The site on pyrroloquinoline quinone biosynthesis protein D from Hyphomicrobiales poses a problem of mixed chemistry. Its strands and loops place basic and acidic side chains beside small hydrophobic patches, so a binder has to accommodate charged and nonpolar surface within one interface.

Target sequence: METSAKPRLPRGVKLRHDDVRQRWTLLAPERIFEVDGTAAAVLQLCDGERDLGRIVAELAARYNAPPAMIEKDVVAMLGDLEAKRVLDL

Starting design, a helical minibinder of 78 residues: GKSEEEEYEMLDELIEFIDEKLGEEGERLKSKLIYFFYLFMDGDDDHEEAAERLLKTAKEYGPEIYEKVVKFIDKLFN

In silico complex, binder last:
């Protein structure tokens, strides 16, 4: 995954908080994913304008965590979602 | 109208029916149902296209499944 990539949700894919079930759901036309709050926080920053470096920096600051650790986790998560075709890089 | 909790109960009943009738073969139908449902609940303009796709898929499983899905959609709109 390139550091200049600007991750975004493809058309028809939506991140939604289900207030009745109290959980985050990543909605795709033929597939539904439940995601935890950490994954939701990453995906909320996947706006097609933030590159990987900015996403990592904002999350590292928010969670008071080493940026290298955040980057490793974010890269793994976004790579998995891209492979499932529910994230564009 | 119906409360959100009543609409979720309707969804759960239909999911349970699909599971009982189709088992794992119903997974694709359930995913389209849930996608449509959430778009409908949010007022997302794409919910009509999602309903059309859902109904097309439901027809593949025969009239019993199809009519259940049609009735579910009708109850949500009314």
């Amino acid at each position: 995954m390139e550091t200049s990539a600007k991750p975004r949700l493809p058309r028809g894919v939506k991140l939604r908080h289900d207030d009745v079930r109290q959980r985050w759901t990543l909605l795709a036309p033929e597939r539904i994913f439940e995601v935890d709050g950490t994954a939701a926080a990453v995906l909320q920053l996947c706006d097609g304008e933030r590159d990987l470096g900015r996403i990592v920096a904002e999350l590292a600051a928010r969670y008071n965590a080493p940026p290298a650790m955040i980057e490793k986790d974010v890269v793994a998560m976004l790579g998995d979602l891209e492979a499932k075709r529910v994230l564009d890089l | 109208g119906k409360s959100e909790e009543e609409e979720y109960e309707m969804l759960d009943e239909l999911i349970e029916f699909i599971d009982e009738k189709l088992g794992e073969e119903g997974e694709r139908l359930k995913s389209k149902l849930i996608y449509f449902f959430y778009l409908f609940m949010d007022g997302d303009d794409d919910h009509e296209e999602a309903a059309e796709r859902l109904l097309k898929t439901a027809k593949e499983y025969g009239p019993e499944i199809y009519e259940k899905v049609v009735k579910f959609i009708d109850k949500l709109f009314n």

Every structure and every effect on binding described here is computed, with outcomes judged from a model's assessment of the interface and not from measurement. Each variant is built on the incumbent, the best design so far, and compared with it. All swaps are in the binder.

## Variant 1: positions 28 and 38

Arg28Asn with Tyr38Phe gives a better predicted binder and becomes the incumbent. Both positions lie on helix 2. Phe38 keeps the tyrosine's contacts with target Arg16, Asp18 and Leu27 but cannot hydrogen-bond to Asp18. Binder Arg28 and Lys32 both lose their salt bridges to target Glu30, which Asn28 only grazes. These polar links appear dispensable here, though the lost contacts do not explain the gain.

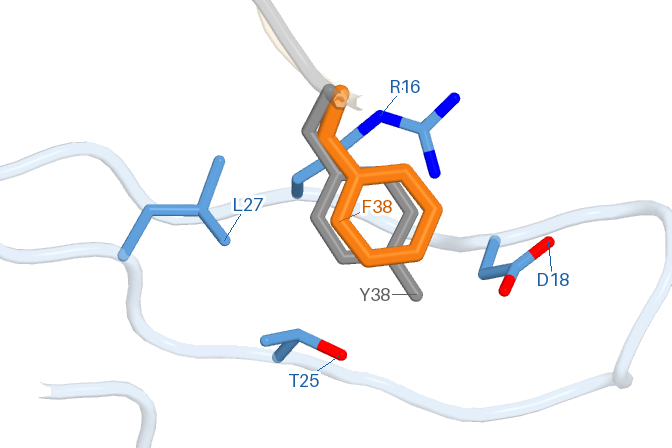
Tyr38Phe near target Arg16, Asp18 and Leu27, with the old side chain gray, the new one orange and target residues blue. Throughout, dashed lines are the polar contacts of just the one model drawn; the discussion ignores those that don't recur across predictions.

## Variant 2: positions 34 and 38

With Ile34Phe and Phe38Tyr, computed binding goes down, and the incumbent stays. Phe34, on helix 2, meets target Ile32 as the isoleucine does. Tyr38 retains target Arg16 and Leu27 but loses Asp18, so its hydroxyl brings no hydrogen bond to the target. Binder Lys32 trades close contact with target Glu30 for a salt bridge. Either ring could be responsible for the decline.

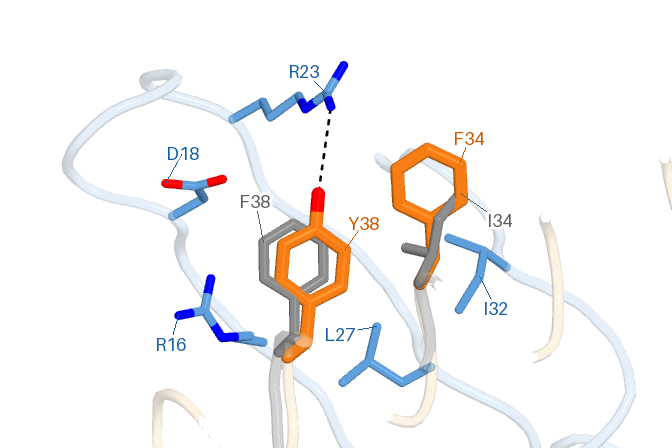
Phe38Tyr and Ile34Phe with target Arg16, Asp18, Leu27 and Ile32.

## Variant 3: positions 38 and 41

Phe38Leu and Met41Leu leave computed binding about level and are not kept. Leu38 reaches target Arg16 and Leu27 but not Asp18, while position 41 on helix 2 remains at the fringe of Arg16. On helix 1, Tyr8 loses target Asp18 and Glu4 loses target Val20. An aliphatic side chain seems tolerable at 38, despite the thinner interface.

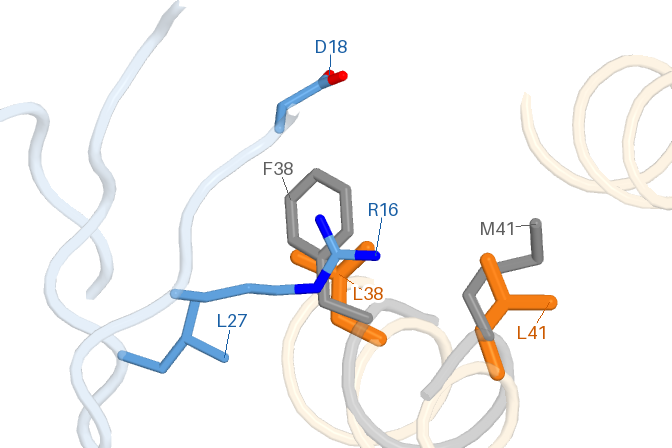
Phe38Leu and Met41Leu beside target Arg16, Asp18 and Leu27.

## Variant 4: positions 34 and 53

The variant carrying Ile34Leu and Arg53Val underperforms in silico and is dropped. Leu34 still rests against target Ile32, while Val53 on helix 3 gives up the arginine's faint contact with target Pro29. Binder Phe38 loses target Asp18, and Lys32 again exchanges close contact with target Glu30 for a salt bridge. Isoleucine's branching may suit position 34 better, although the second swap confounds this reading.

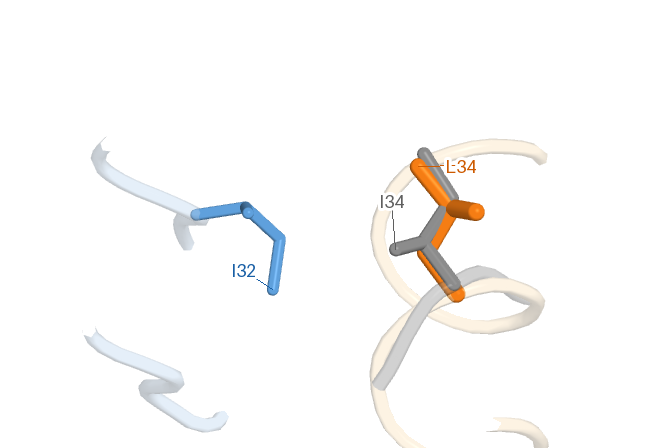
Ile34Leu next to target Ile32.

## Variant 5: positions 4 and 35

Glu4Leu with Tyr35Lys is predicted to destabilize the complex severely, and the incumbent stands. The model finds no reliable placement for this variant. In the incumbent, Glu4 touches target Val20, and Tyr35 on helix 2 lies against target Leu27, Ala28 and Pro29 while hydrogen-bonding to the Gly12 backbone. Lysine is the likelier culprit, since it replaces a broad ring on a nonpolar patch with a flexible, charged chain.

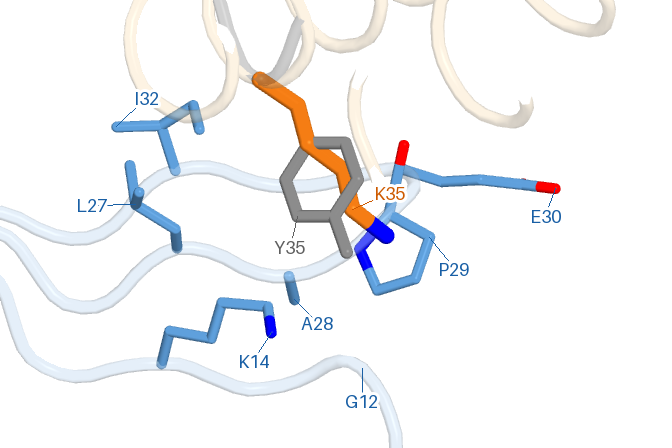
Tyr35Lys, laid onto the earlier design's pose, with target Gly12, Leu27, Ala28 and Pro29.

## Variant 6: positions 12 and 42

Asp12Met and Asp42Glu make a far poorer predicted binder, which is discarded. Its position on the target is too uncertain to assign contacts. In the incumbent, Asp12 on helix 1 forms a salt bridge with target Arg21, and Asp42 on helix 2 with target Arg16. Methionine removes one charge, and glutamate extends the other by a methylene, so lost pairing or altered geometry could be at fault.

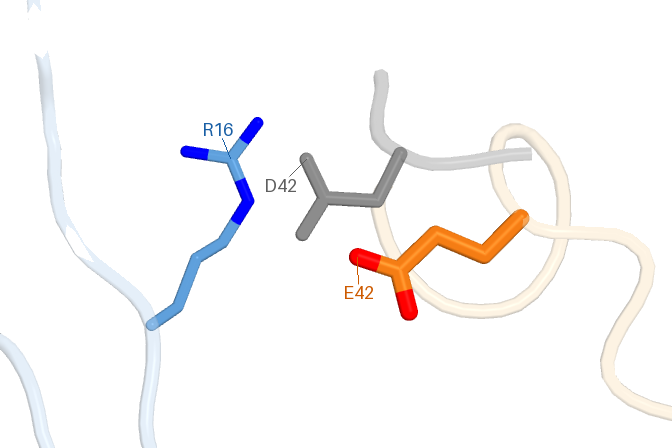
Asp42Glu beside target Arg16.

## Variant 7: positions 31 and 34

Computed binding falls with Ser31Leu and Ile34Leu, so neither is retained. No dependable bound arrangement emerges. In the incumbent, Ser31 on helix 2 skims target Glu30, Arg31 and Ile32, and Ile34 contacts that same Ile32. Leucine may be too bulky at 31, but Ile34Leu also appears in the weaker variant 4.

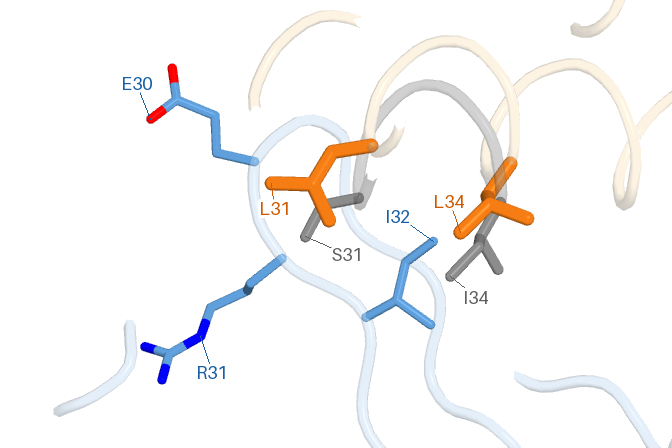
Ser31Leu and Ile34Leu near target Glu30, Arg31 and Ile32.

## Variant 8: positions 35 and 49

Tyr35His with Glu49Leu underperforms badly in silico, leaving the incumbent in place. The model cannot settle on a binding geometry. Glu49, on helix 3, only brushes target Arg11 in the incumbent, which makes position 35 the stronger suspect. Histidine is aromatic but shorter and more polar than tyrosine, and probably cannot both cover target Leu27, Ala28 and Pro29 and reach the Gly12 backbone.

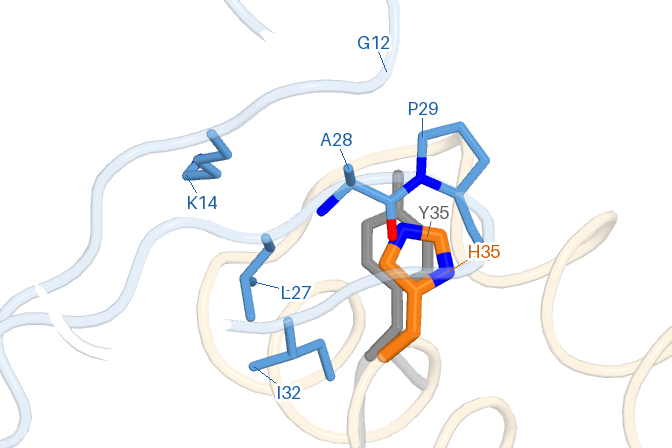
Tyr35His among target Gly12, Leu27, Ala28 and Pro29.

## Variant 9: positions 28 and 41

Asn28Ile and Met41Ile are together predicted to stabilize the complex, and both pass into the new incumbent. Ile28 loses the asparagine's faint touch on target Glu30, and Ile41 stays marginal to target Arg16. Binder Lys32 regains its salt bridge to Glu30. That may help, but the bridge also returns in the weaker variants 2 and 4, so the contacts give no full explanation.

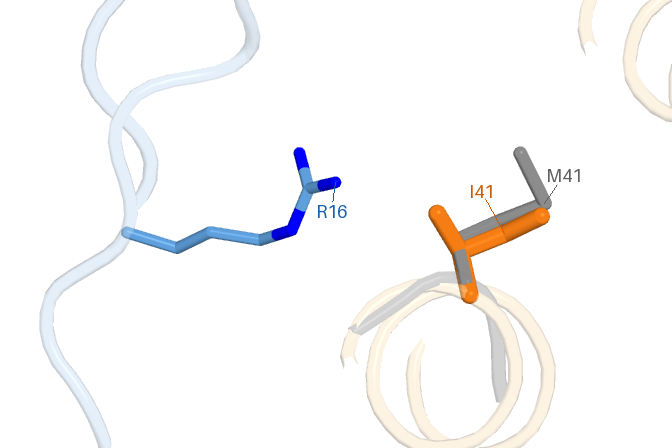
Met41Ile near target Arg16.

## Variant 10: positions 31 and 73

Ser31Ala with Ile73Val makes little difference to computed binding, and the incumbent is unchanged. Ala31 sits against target Glu30 as the serine does, and position 73 on helix 4 has no lasting target contact in either form. The serine hydroxyl appears unnecessary in this setting.

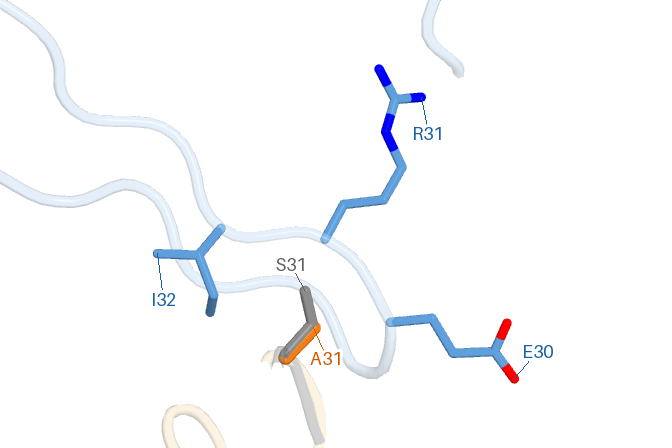
Ser31Ala with target Glu30, Arg31 and Ile32.

## Variant 11: positions 8 and 39

Tyr8Asp and Leu39Ser send computed binding sharply down and are rejected. Tyr8 spans target Asp18, Val20 and Arg21 and hydrogen-bonds to Asp18, whereas Asp8 merely grazes Val20. On helix 2, Ser39 replaces leucine's nonpolar contact with target Lys14 by a hydrogen bond, and binder Tyr35 now touches that lysine. The loss of covered surface plausibly outweighs these additions, and Asp8 may also be repelled by target Asp18.

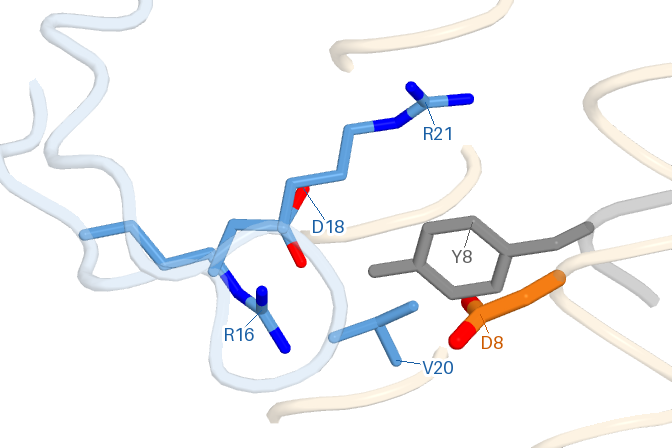
Tyr8Asp facing target Asp18, Val20 and Arg21.

## Variant 12: positions 2 and 31

The pairing of Lys2Leu and Ser31Ala performs much like the incumbent in silico and is not adopted. Position 2, in the N-terminal loop, makes no persistent target contact with either side chain. Ala31 preserves the contact with target Glu30, which binder Ile28 now also meets. This second neutral result supports the view that either small residue serves at 31.

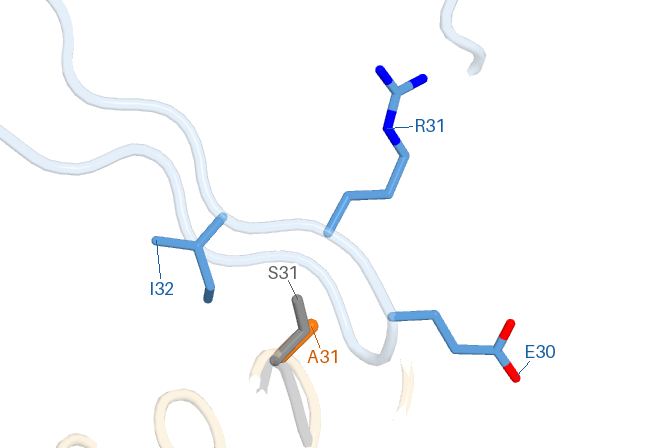
Ser31Ala alongside target Glu30, Arg31 and Ile32.

## Variant 13: positions 4 and 74

With Glu4Leu and Asp74Glu, computed binding goes up, and this variant becomes the incumbent. Leu4 takes over the glutamate's contact with target Val20, while position 74 on helix 4 stays clear of the target. Binder Asp42 lies less closely against target Arg16 but keeps its salt bridge. A hydrophobic partner for valine is the plausible source of the gain, though it is not isolated. The result also points to Tyr35Lys as the problem in variant 5.

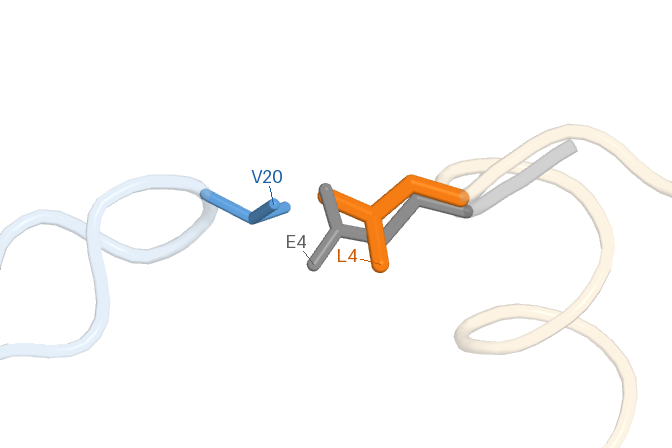
Glu4Leu against target Val20.

## Variant 14: positions 32 and 41

Lys32Ala with Ile41Val yields a poorer predicted binder and is set aside. Lys32 provides both close contact and a salt bridge with target Glu30, whereas Ala32 only brushes target Pro29. Val41 remains peripheral to target Arg16. Binder Ile28, Asp42 and Asp46 gain contact with target Glu30, Arg16 and Lys14, respectively, but this apparently fails to compensate for the missing lysine or the smaller residue at 41.

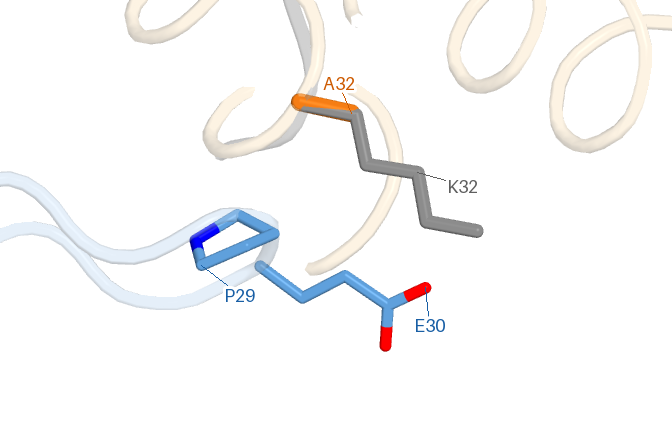
Lys32Ala near target Pro29 and Glu30.

## Variant 15: positions 38 and 41

Phe38Tyr and Ile41Met, both returns to starting residues, underperform in silico, and the incumbent holds. Tyr38 keeps target Arg16, Asp18 and Leu27 and restores the hydrogen bond to Asp18. Met41 hardly reaches Arg16, though binder Asp42 regains close contact with it. The hydrogen bond may not repay the cost of stripping water from its partners, consistent with variants 1 and 2, but Met41 could also account for the decline.

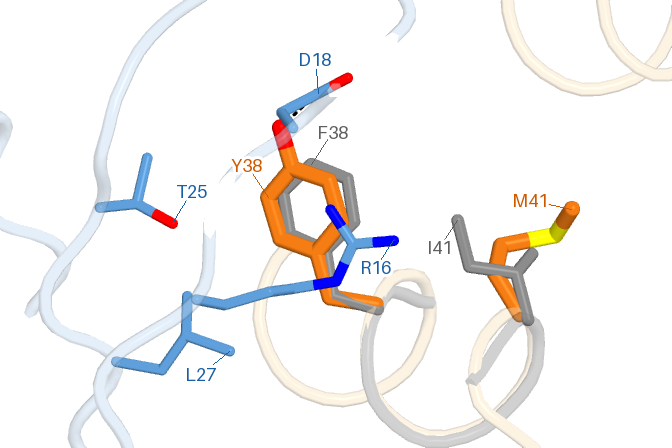
Phe38Tyr and Ile41Met with target Arg16, Asp18 and Leu27.

## Variant 16: positions 42 and 44

Asp42Lys and Asp44Gln are predicted to destabilize the complex greatly and are not carried forward. The variant has no trustworthy docked structure. In the incumbent, Asp42 pairs with target Arg16, and Asp44, in the loop after helix 2, pairs with target Lys14. Reversing one charge and neutralizing the other probably spoils the match to this basic strand.

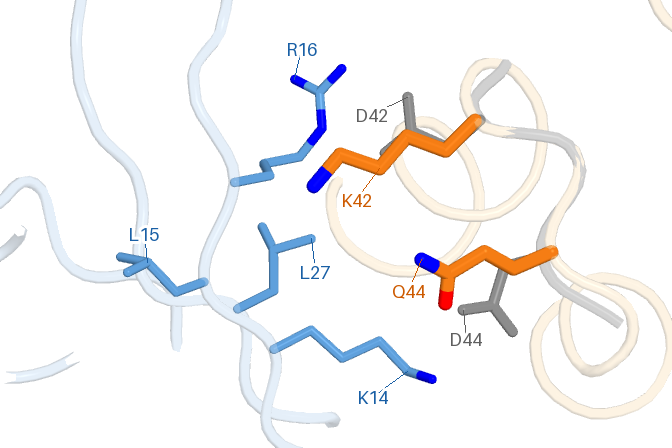
Asp42Lys and Asp44Gln, laid onto the earlier design's pose, with target Lys14 and Arg16.

## Variant 17: positions 31 and 39

Ser31Asn with Leu39Trp is a much poorer predicted binder, so the incumbent remains. Asn31 keeps the serine's contact and backbone hydrogen bond with target Glu30, but shifts from target Arg31 to Ile32. Trp39 holds target Lys14 and extends to Gly12. Binder Asp42 adds a salt bridge to Lys14 and closer contact with target Arg16. These contacts do not explain the drop, though crowding by the larger side chains is possible.

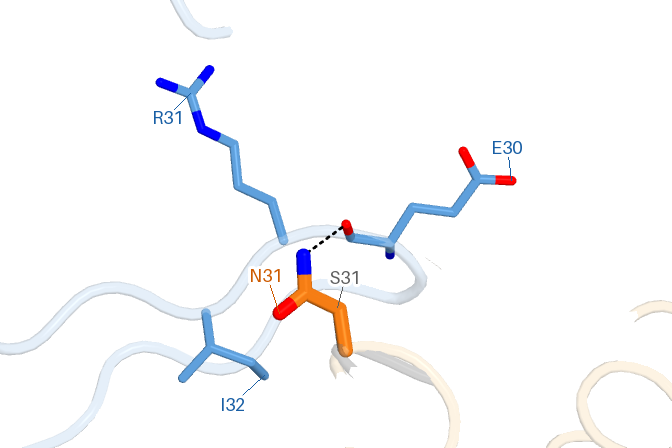
Ser31Asn beside target Glu30, Arg31 and Ile32.

## Variant 18: positions 4 and 12

Computed binding drops steeply with Leu4Phe and Asp12Asn, and both are discarded. Phe4 contacts target Arg21 in place of Val20, and neutral Asn12 loses the salt bridge to Arg21. Binder Tyr8 lets go of target Asp18 and Val20, hydrogen bond included. Although binder Ile28 and Asp42 gain contact with target Glu30 and Arg16, the pattern suggests that helix 1 has slipped from its seat.

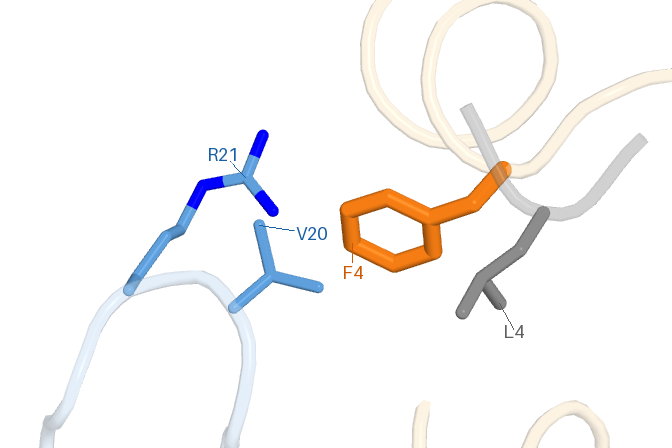
Leu4Phe near target Val20 and Arg21.

## What the target wants from a binder

The best design is variant 13, a far better predicted binder than the start, with a confidently modelled interface. It carries Glu4Leu, Arg28Ile, Tyr38Phe, Met41Ile and Asp74Glu.

Final sequence: GKSLEEEYEMLDELIEFIDEKLGEEGEILKSKLIYFFFLFIDGDDDHEEAAERLLKTAKEYGPEIYEKVVKFIEKLFN

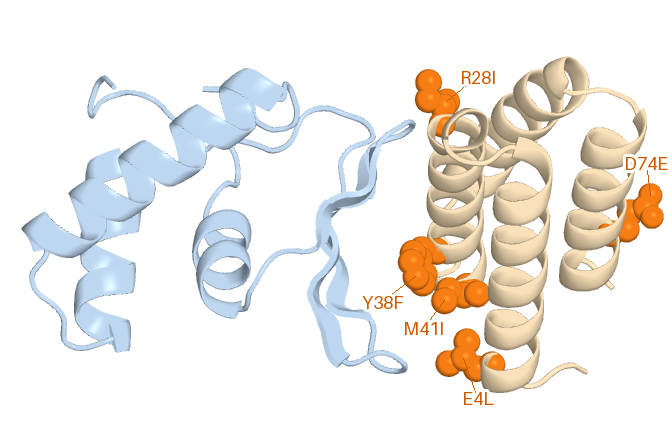
The whole final complex, with the target pale blue, the binder pale orange and side chains that differ from the start as orange spheres.

Because the swaps come in pairs, preferences at single positions remain inferences. The predictions favor a nonpolar and aromatic center: binder Tyr35 across target Leu27, Ala28 and Pro29 with its hydrogen bond to Gly12, Phe38 over target Arg16, Asp18 and Leu27, Ile34 against target Ile32, and Leu39 along target Lys14. On helix 1, they favor Leu4 beside target Val20 and Tyr8 bonded to target Asp18.

Around this center, they favor complementary charge. Binder Asp12 pairs with target Arg21, Asp42 with Arg16, Asp44 with Lys14, and Asp46, which is never swapped, with Arg11 and Lys14. Binder Lys32 answers target Glu30. Isoleucine at binder positions 28 and 41 accompanies a predicted gain despite little direct contact.

The predictions argue against replacing Tyr8 or Tyr35, altering the aspartates at 12, 42 and 44, or going beyond serine or alanine in size at 31. They also disfavor leucine or phenylalanine at 34, serine or tryptophan at 39, and phenylalanine at 4. An extra hydrogen bond, as Tyr38 and Ser39 show, does not by itself ensure a better predicted binder.